# Side-chain swaps in a minibinder against YvoA

The target is the HTH-type transcriptional repressor YvoA from Gammaproteobacteria.

Target sequence: MENQLSDVNVVPMPLFQQVKESIRRKILDGTYVPHQKLPSERQMIEAFSVSRITVRQALSQLQRDGLIFKINGKGTFVSLAKAQFDVSTLKGFGESAASIGQAAFSKLISITTEVPKDTVASCLKLANGVRATRIQRLRYLNCEPLAFDITYAPTHVSDGFGNADLEQRDLFDVLENECGIAIGSARVNLESMICDSELAGFLNMEPGSAALHIERTILDRSGEPLLYENLFYRGDRFRFGMEIVRAHLG

Starting binder sequence: DEEADREVRELLRYFKKKLKFTKRQLKRLERSPDNSGAAREKMRQIRQTIKNLRGYIKMLRELLRE

Predicted structure:
């Protein structure tokens, strides 16, 4: 009660918020441009006359807000604007990045073979007990890990992956060009979600932050399942749009 | 210092490999007889990707000199 009543008086912003807002303003007005290296922590300490802890707090919050990223031991850099992915046609992550002139690669987190949960088996039309390969990748857009990918493939599909570099190549490219499988279509569901601590850790986010969850079942030209994908994107870093035609009667 | 350089070298390796792949893709499309608007737009996108990749490679190389 007493603290809420003291809001009548003007209270200066905490020092870390003053530093954060100064840097944020320069990013938003274009004084600091995308990919630009920001002044060092030492330079900021001197320029703002604040402690190292204060600078680190400000930078940590700017990173959580999606305005900057770090390369360990090398500095802090301005992030690119929110990625605008057009999903009017079926694309892999690398294709989507290329369509907006950006670079993509992945870090392979795990690749295992297991009997999948019933929901996954159903989407892949697998009989009980039939195994699938689960592939977890941390997807980088430029220098930043911004999406997480959990993909299942039936073993009769994943056996064809051979020695393909899953860190550089989309699975769609591998299916078409290593496996000789023509991709036909996908069933796609999109929903918002709240990140748990594990996902937030992978994506440099706070737990409880918003993400976009895109669930896809990739089908060949005969309508048979090839992949079941769960794609998790930072909600502050991606916008998905599509152009859809109106159906005509008869 | 060595750990910081390791992260930059890892990123640089990924970008160099992607650049090589992307340039090869562009050459294949340029030699194709397909002169459609879709083919031209895809080549434009790939050229922009190459430009961005070169910029990142330059940035990462400069970080290794620090």
């Amino acid at each position: 009660m007493e603290n809420q009543l003291s809001d009548v008086n003007v209270v200066p912003m905490p020092l870390f918020q003053q530093v954060k807002e100064s840097i944020r303003r320069k990013i938003l007005d274009g004084t600091y441009v995308p990919h630009q290296k920001l002044p060092s922590e030492r330079q900021m300490i001197e320029a703002f006359s604040v402690s190292r802890i204060t600078v680190r707090q400000a930078l940590s919050q700017l990173q959580r807000d999606g305005l900057i990223f770090k390369i360990n031991g090398k500095g802090t850099f301005v992030s690119l604007a929110k990625a605008q992915f057009d999903v009017s046609t079926l694309k892999g992550f690398g294709e989507s990045a290329a369509s907006i002139g950006q670079a993509a690669f992945s870090k392979l987190i795990s690749i295992t073979t297991e009997v999948p949960k019933d929901t996954v088996a159903s989407c892949l039309k697998l009989a009980n007990g039939v195994r699938a390969t689960r592939i977890q990748r941390l997807r980088y857009l430029n220098c930043e890990p911004l999406a997480f990918d959990i993909t299942y493939a039936p073993t009769h599909v994943s056996d064809g992956f051979g020695n393909a570099d899953l860190e550089q190549r989309d699975l769609f490219d591998v299916l078409e060009n290593e496996c000789g499988i023509a991709i036909g279509s996908a069933r796609v569901n999109l929903e918002s979600m709240i990140c748990d601590s594990e996902l937030a850790g992978f994506l440099n986010m706070e737990p409880g932050s918003a993400a976009l969850h895109i669930e896809r079942t990739i089908l060949d030209r005969s309508g048979e399942p090839l992949l079941y994908e769960n794609l998790f994107y930072r909600g502050d870093r991606f916008r998905f749009g599509m152009e859809i035609v109106r159906a005509h009667l008869g | 210092d060595e750990e910081a350089d390791r992260e930059v070298r890892e990123l640089l390796r990924y970008f160099k490999k992607k650049l090589k792949f992307t340039k090869r893709q562009l050459k294949r499309l340029e030699r194709s007889p397909d002169n459609s608007g879709a083919a031209r737009e895809k080549m434009r996108q790939i050229r922009q990707t190459i430009k961005n990749l070169r910029g990142y490679i330059k940035m990462l190389r400069e970080l290794l000199r620090e």

Every structure and binding effect described here is computed rather than measured.

1. The first mutant carries Thr49→Val in binder helix 2, where threonine only grazes target Ala98, Gly101 and Gln102. The swap is predicted to stabilize the complex greatly, and this becomes the working design. Valine settles against all three residues, probably because replacing a hydroxyl with a methyl suits a spot where threonine made no hydrogen bond to the target. Binder Asn52 also takes over from Tyr56 in hydrogen bonding to target Asn142.

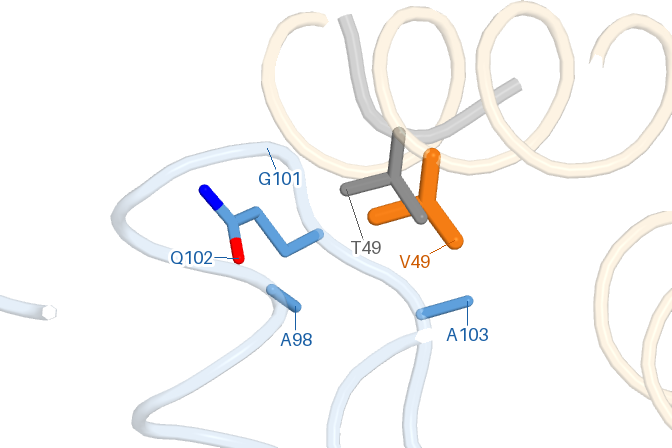
Thr49→Val beside target Ala98, Gly101 and Gln102, with the old side chain gray, the new one orange and target residues blue. The close-ups each come from a single predicted structure, whose polar contacts are dashed; the discussion ignores those that don't recur across predictions.

2. Asp5→Leu in helix 1 comes with Val49→Leu and Leu53→Met in helix 2. Asp5 forms a salt bridge with target Lys74, Val49 fills the site just described, and Leu53 rests on target Ala103. Predicted binding is weaker. Leu5 hardly reaches Lys74, while Leu49 extends to Ala103 and Met53 stays against it. The lost charge pair or crowding around Ala103 could be responsible.

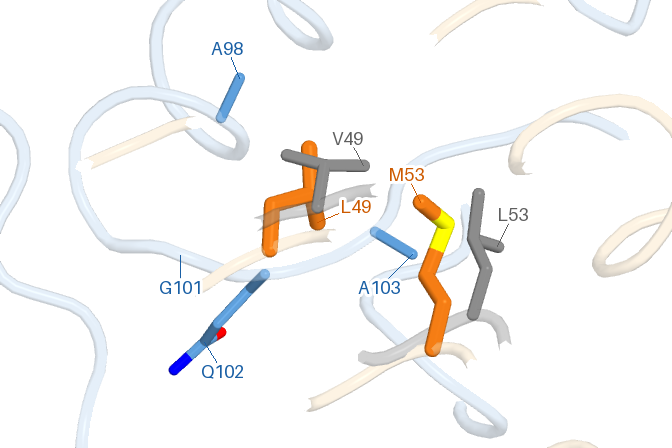
Val49→Leu and Leu53→Met with target Ala98, Gly101, Gln102 and Ala103.

3. This mutant combines Leu11→Tyr in helix 1 with Met59→Ala and Leu63→Phe in helix 2. On the target, Leu11 touches Tyr140, Met59 touches Phe77, and Leu63 meets Lys74 and Phe77. The modelled interface deteriorates sharply. Tyr11 adds contacts with target Phe105 and Cys143, and Phe63 keeps leucine's partners, but Ala59 loses Phe77. Uncovering that ring is one plausible cost, and the bulk of the new aromatics is another.

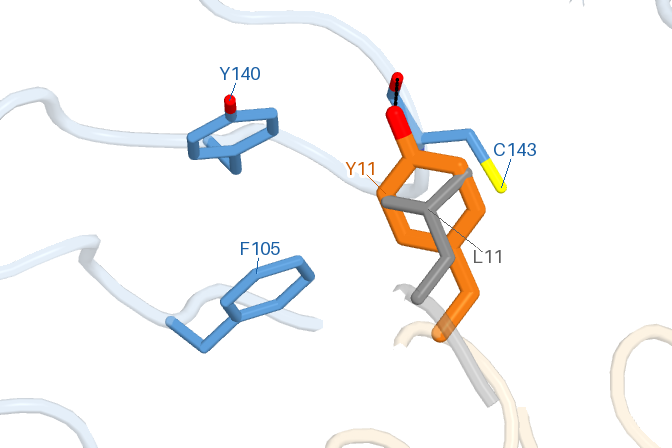
Leu11→Tyr with target Phe105, Tyr140 and Cys143.

4. Helix 1 receives Glu7→Ser, Tyr14→Arg and Phe15→Tyr. Glu7 skims target Ile71 and Asn72, Tyr14 lies against target Phe105 and hydrogen bonds to Glu167 and Gln168, and Phe15 covers target Phe105, Asn142 and Cys143. Predicted binding is much weaker. Ser7 has no steady partner, Arg14 pairs with Glu167 but loses the Gln168 bond, and Tyr15 bonds to the Cys143 backbone while leaving Asn142. The new polar bonds may not repay the cost of burying polar groups beside Phe105.

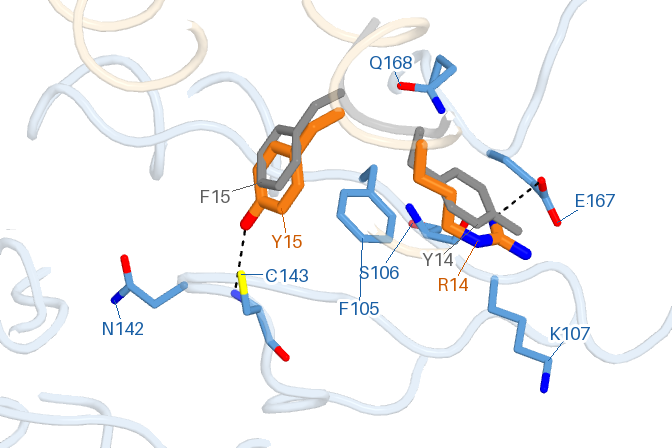
Tyr14→Arg and Phe15→Tyr with target Phe105, Asn142, Cys143, Glu167 and Gln168.

5. Lys17→Glu in helix 1 joins Gln48→Asp and Asn52→Asp in helix 2. Lys17 forms a salt bridge with target Asp165, Gln48 leans on target Gly101, and Asn52 hydrogen bonds to target Asn142 and the Gly101 backbone. Together the swaps are predicted to destabilize the complex severely. The salt bridge disappears, Asp48 withdraws from Gly101, and Asp52 bonds instead to target His35 and the Ala103 backbone. Placing a negative charge near Asp165 probably contributes.

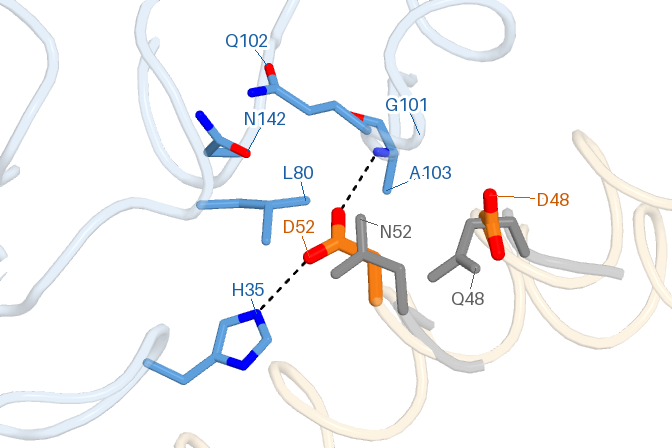
Asn52→Asp and Gln48→Asp with target His35, Gly101, Ala103 and Asn142.

6. Val8→Phe and Lys18→Glu in helix 1 accompany Leu53→Val. Val8 touches target Lys74, Lys18 hydrogen bonds to the backbones of target Ala104 and Gln168, and Leu53 meets target Ala103. The result is a large deterioration of the modelled interface. Phe8 gains target Ile71, but Val53 scarcely reaches Ala103, and Glu18 keeps only the bond from its own backbone to Gln168. Glutamate cannot donate hydrogen bonds to backbone carbonyls as lysine does, which likely explains part of the loss.

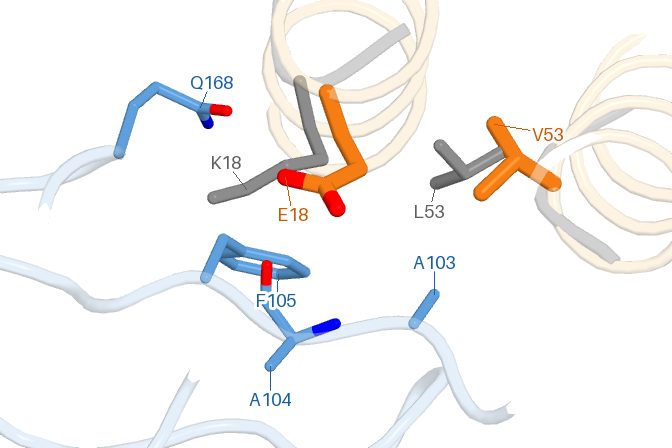
Lys18→Glu and Leu53→Val with target Ala103, Ala104, Phe105 and Gln168.

7. Helix 2 receives Asn52→Asp, Leu53→Tyr and Leu64→Glu. On the target, Asn52 bonds to Gly101 and Asn142, Leu53 touches Ala103, and Leu64 brushes Lys74. Predicted binding is far weaker. The binder cannot be placed reliably on the target, so there are no contacts to explain the result.

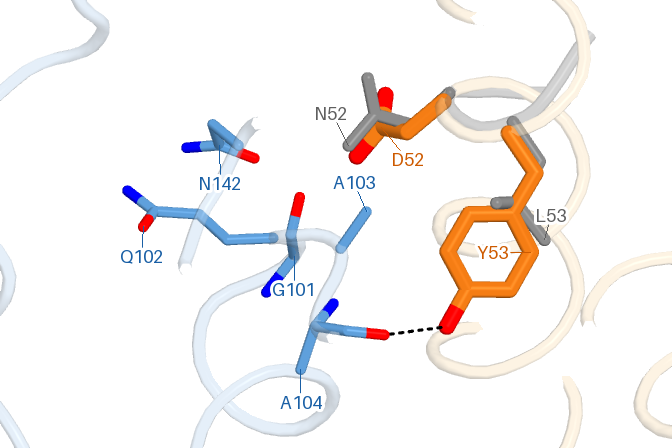
Asn52→Asp and Leu53→Tyr with target Gly101, Ala103 and Asn142.

8. The swaps are Leu11→Met, Lys17→His and Tyr56→His. Leu11 touches target Tyr140, Lys17 pairs with target Asp165, and Tyr56, in helix 2, lies across target His35, Asn142 and Cys143. The modelled interface deteriorates. Met11 shifts to target Phe105 and Cys143, His17 lacks the salt bridge, and His56 hydrogen bonds to His35 and Asn142 but leaves Cys143. Binder Lys18 also loses its bond to target Ala104, so looser anchoring of helix 1 is a possible cause.

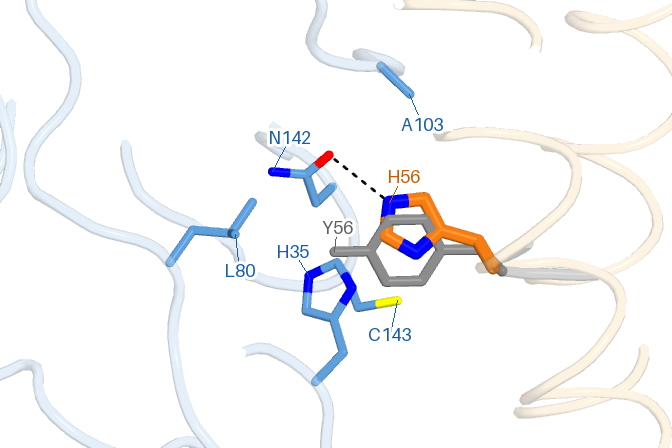
Tyr56→His with target His35, Asn142 and Cys143.

9. Tyr14→His, Phe15→Asn and Tyr56→Glu replace three aromatic residues. The first two share target Phe105, and the last two share target Asn142 and Cys143. This mutant is predicted to destabilize the complex greatly. His14 keeps tyrosine's hydrogen bonds, but Asn15 makes only faint contact, and Glu56 retains target His35 and Asn142 without Cys143. The likely problem is lost nonpolar cover over Phe105 and Cys143.

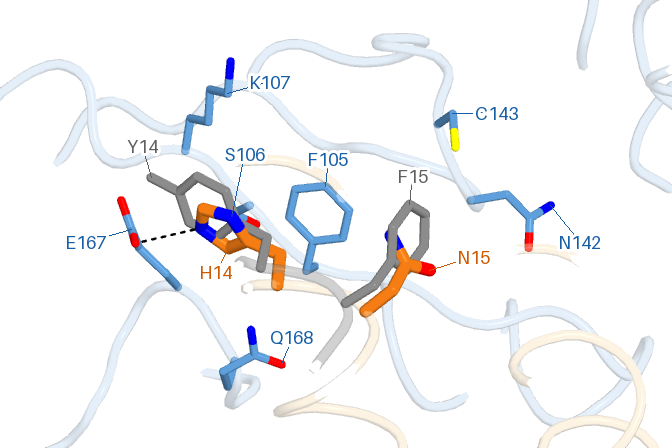
Tyr14→His and Phe15→Asn with target Phe105, Asn142, Cys143 and Glu167.

10. Phe15→Met, Tyr56→Asn and Met59→Phe come together. Phe15 and Tyr56 flank target Asn142 and Cys143, while Met59 touches only target Phe77. Predicted binding is stronger, and all three swaps join Val49 in the working design. Met15 preserves phenylalanine's contacts, Asn56 hydrogen bonds to Asn142, and Phe59 spans target His35, Phe69, Ile71, Phe77 and Cys143. The ring probably fills this largely nonpolar patch better, perhaps using room freed at position 56, although no mutant isolates its contribution.

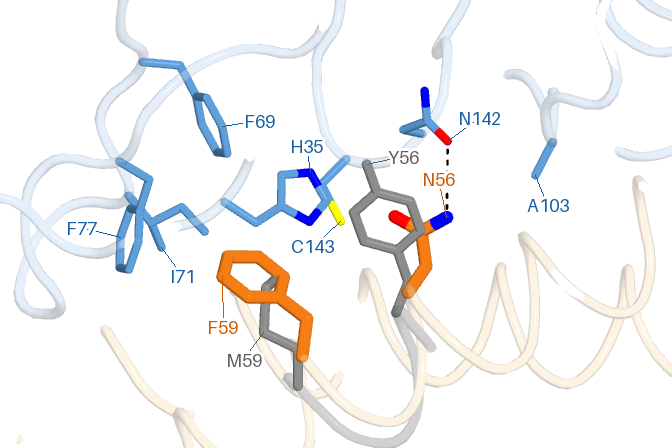
Met59→Phe and Tyr56→Asn with target His35, Phe69, Ile71, Phe77, Asn142 and Cys143.

11. Gln45→Glu alters a helix 2 residue that rests against target Ser99. Predicted binding is essentially unchanged, and the swap is not kept. Glutamate makes the same contact, suggesting that shape matters more than charge here.

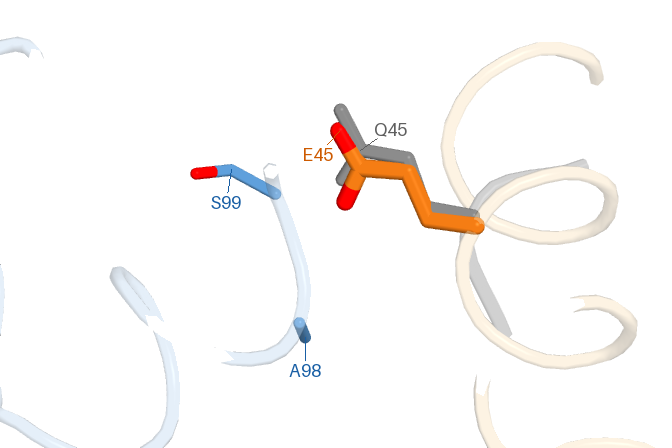
Gln45→Glu with target Ala98 and Ser99.

12. Phe21→Tyr in helix 1 accompanies Gln48→Arg and Asn52→Ser. On the target, Phe21 touches Gln168, Gln48 touches Gly101, and Asn52 now bonds to Asn142 and the Ala103 backbone. The modelled interface holds about level, so the working design stays. Tyr21 moves to target Arg169 and Asp173, Arg48 makes only glancing contact, and Ser52 reproduces asparagine's bonds. A small neutral polar residue seems sufficient at 52, though gains and losses may cancel.

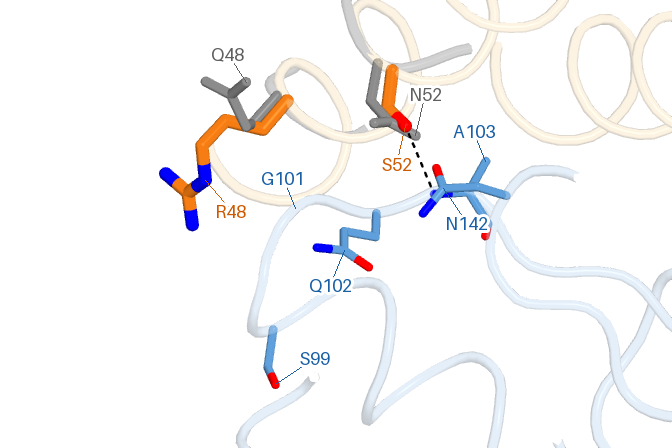
Asn52→Ser and Gln48→Arg with target Ser99, Gly101, Ala103 and Asn142.

13. Tyr14→Arg, Lys17→Arg and Lys18→His alter the stretch of helix 1 that meets target Ala104, Phe105, Asp165, Glu167 and Gln168. Predicted binding is much weaker. The binder adopts a different pose, with Arg14 against target His35, His18 against target Asn142 and Cys143, and Arg17 just brushing Cys143. The original trio may help set the binder's orientation.

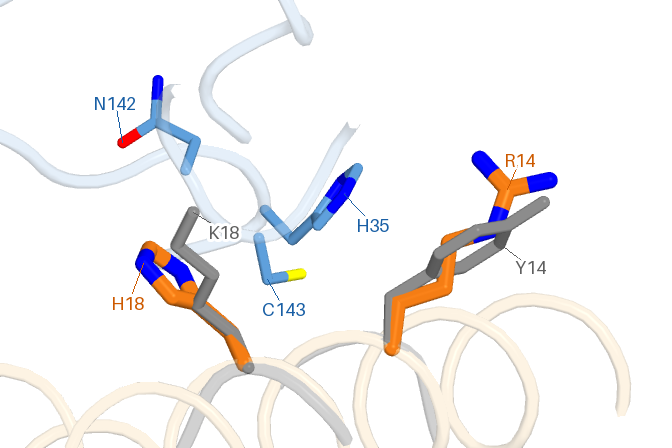
Tyr14→Arg and Lys18→His with target His35, Asn142 and Cys143, the old binder overlaid on the new pose.

14. Val8→Gln replaces a small nonpolar residue lying against target Lys74. The swap is predicted to destabilize the complex. Gln8 contacts target Ile71 instead, binder Ala4 loses target Gly73 and Lys74, and binder Phe59 loses target Cys143. The longer, polar side chain appears to unseat the start of helix 1.

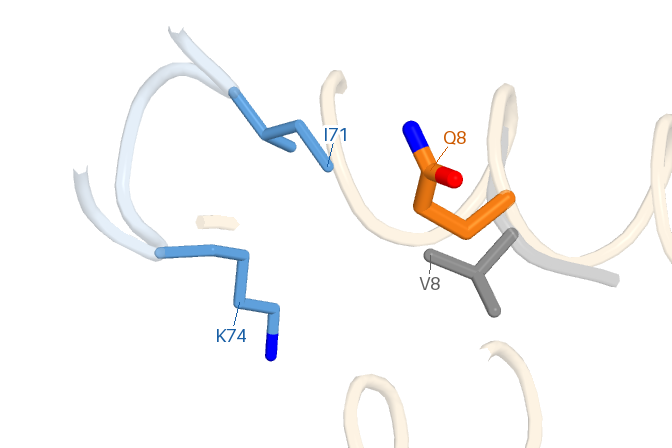
Val8→Gln with target Ile71 and Lys74.

15. This mutant carries Leu11→Arg, Leu63→Phe and Leu64→Ile. On the target, Leu11 touches Tyr140, Leu63 meets Lys74 and Phe77, and Leu64 grazes Lys74. The modelled interface deteriorates severely. Arg11 adds a hydrogen bond to the target Cys143 backbone, Phe63 keeps the same partners, and Ile64 has no lasting contact. Partly burying arginine may be costly. Alternatively, Phe63 may disturb the Lys74 site, since binder Ala4 loses that contact both here and in mutant 3.

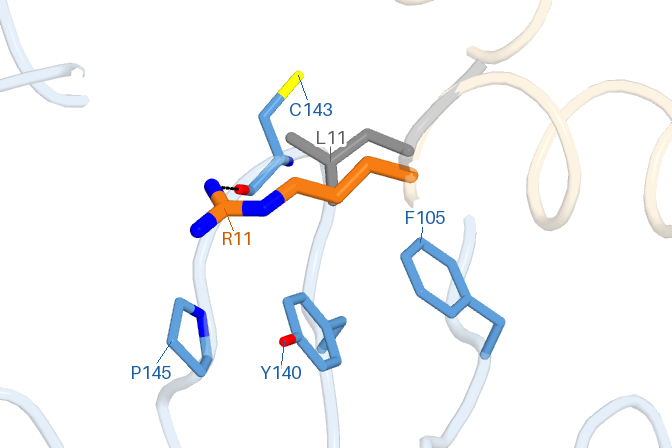
Leu11→Arg with target Phe105, Tyr140 and Cys143.

The best design is mutant 10, which carries Phe15→Met, Thr49→Val, Tyr56→Asn and Met59→Phe. Its interface is modelled with confidence, and its predicted binding is much stronger than that of the starting binder.

Final binder sequence: DEEADREVRELLRYMKKKLKFTKRQLKRLERSPDNSGAAREKMRQIRQVIKNLRGNIKFLRELLRE

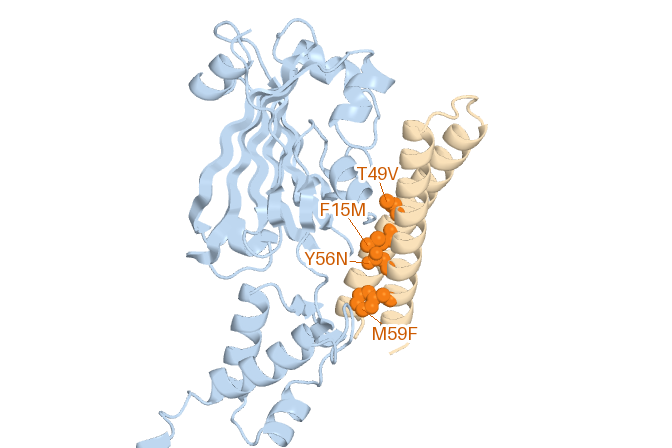
The final complex, with the target pale blue, the binder pale orange and the side chains that differ from the start as orange spheres.

The predictions favor a binder with well-fitted nonpolar side chains: valine at 49 against target Ala98, Gly101 and Gln102, valine at 8 beside target Lys74, methionine or phenylalanine at 15 over target Phe105, and phenylalanine at 59, together with Asn56, in the patch around target Phe77. Only the two valines are supported by single swaps. The favored polar anchors are binder Tyr14 at target Glu167, binder Lys17 at target Asp165 and binder Lys18 at the target backbone, with asparagine or serine at 52. Position 45 accepts glutamine or glutamate.

The predictions disfavor glutamine at binder position 8. On the less direct evidence of combined swaps, they also disfavor acidic residues at 17, 18 and 52, arginine at 14, polar groups at 15, and replacing the leucines at 11, 53 and 63.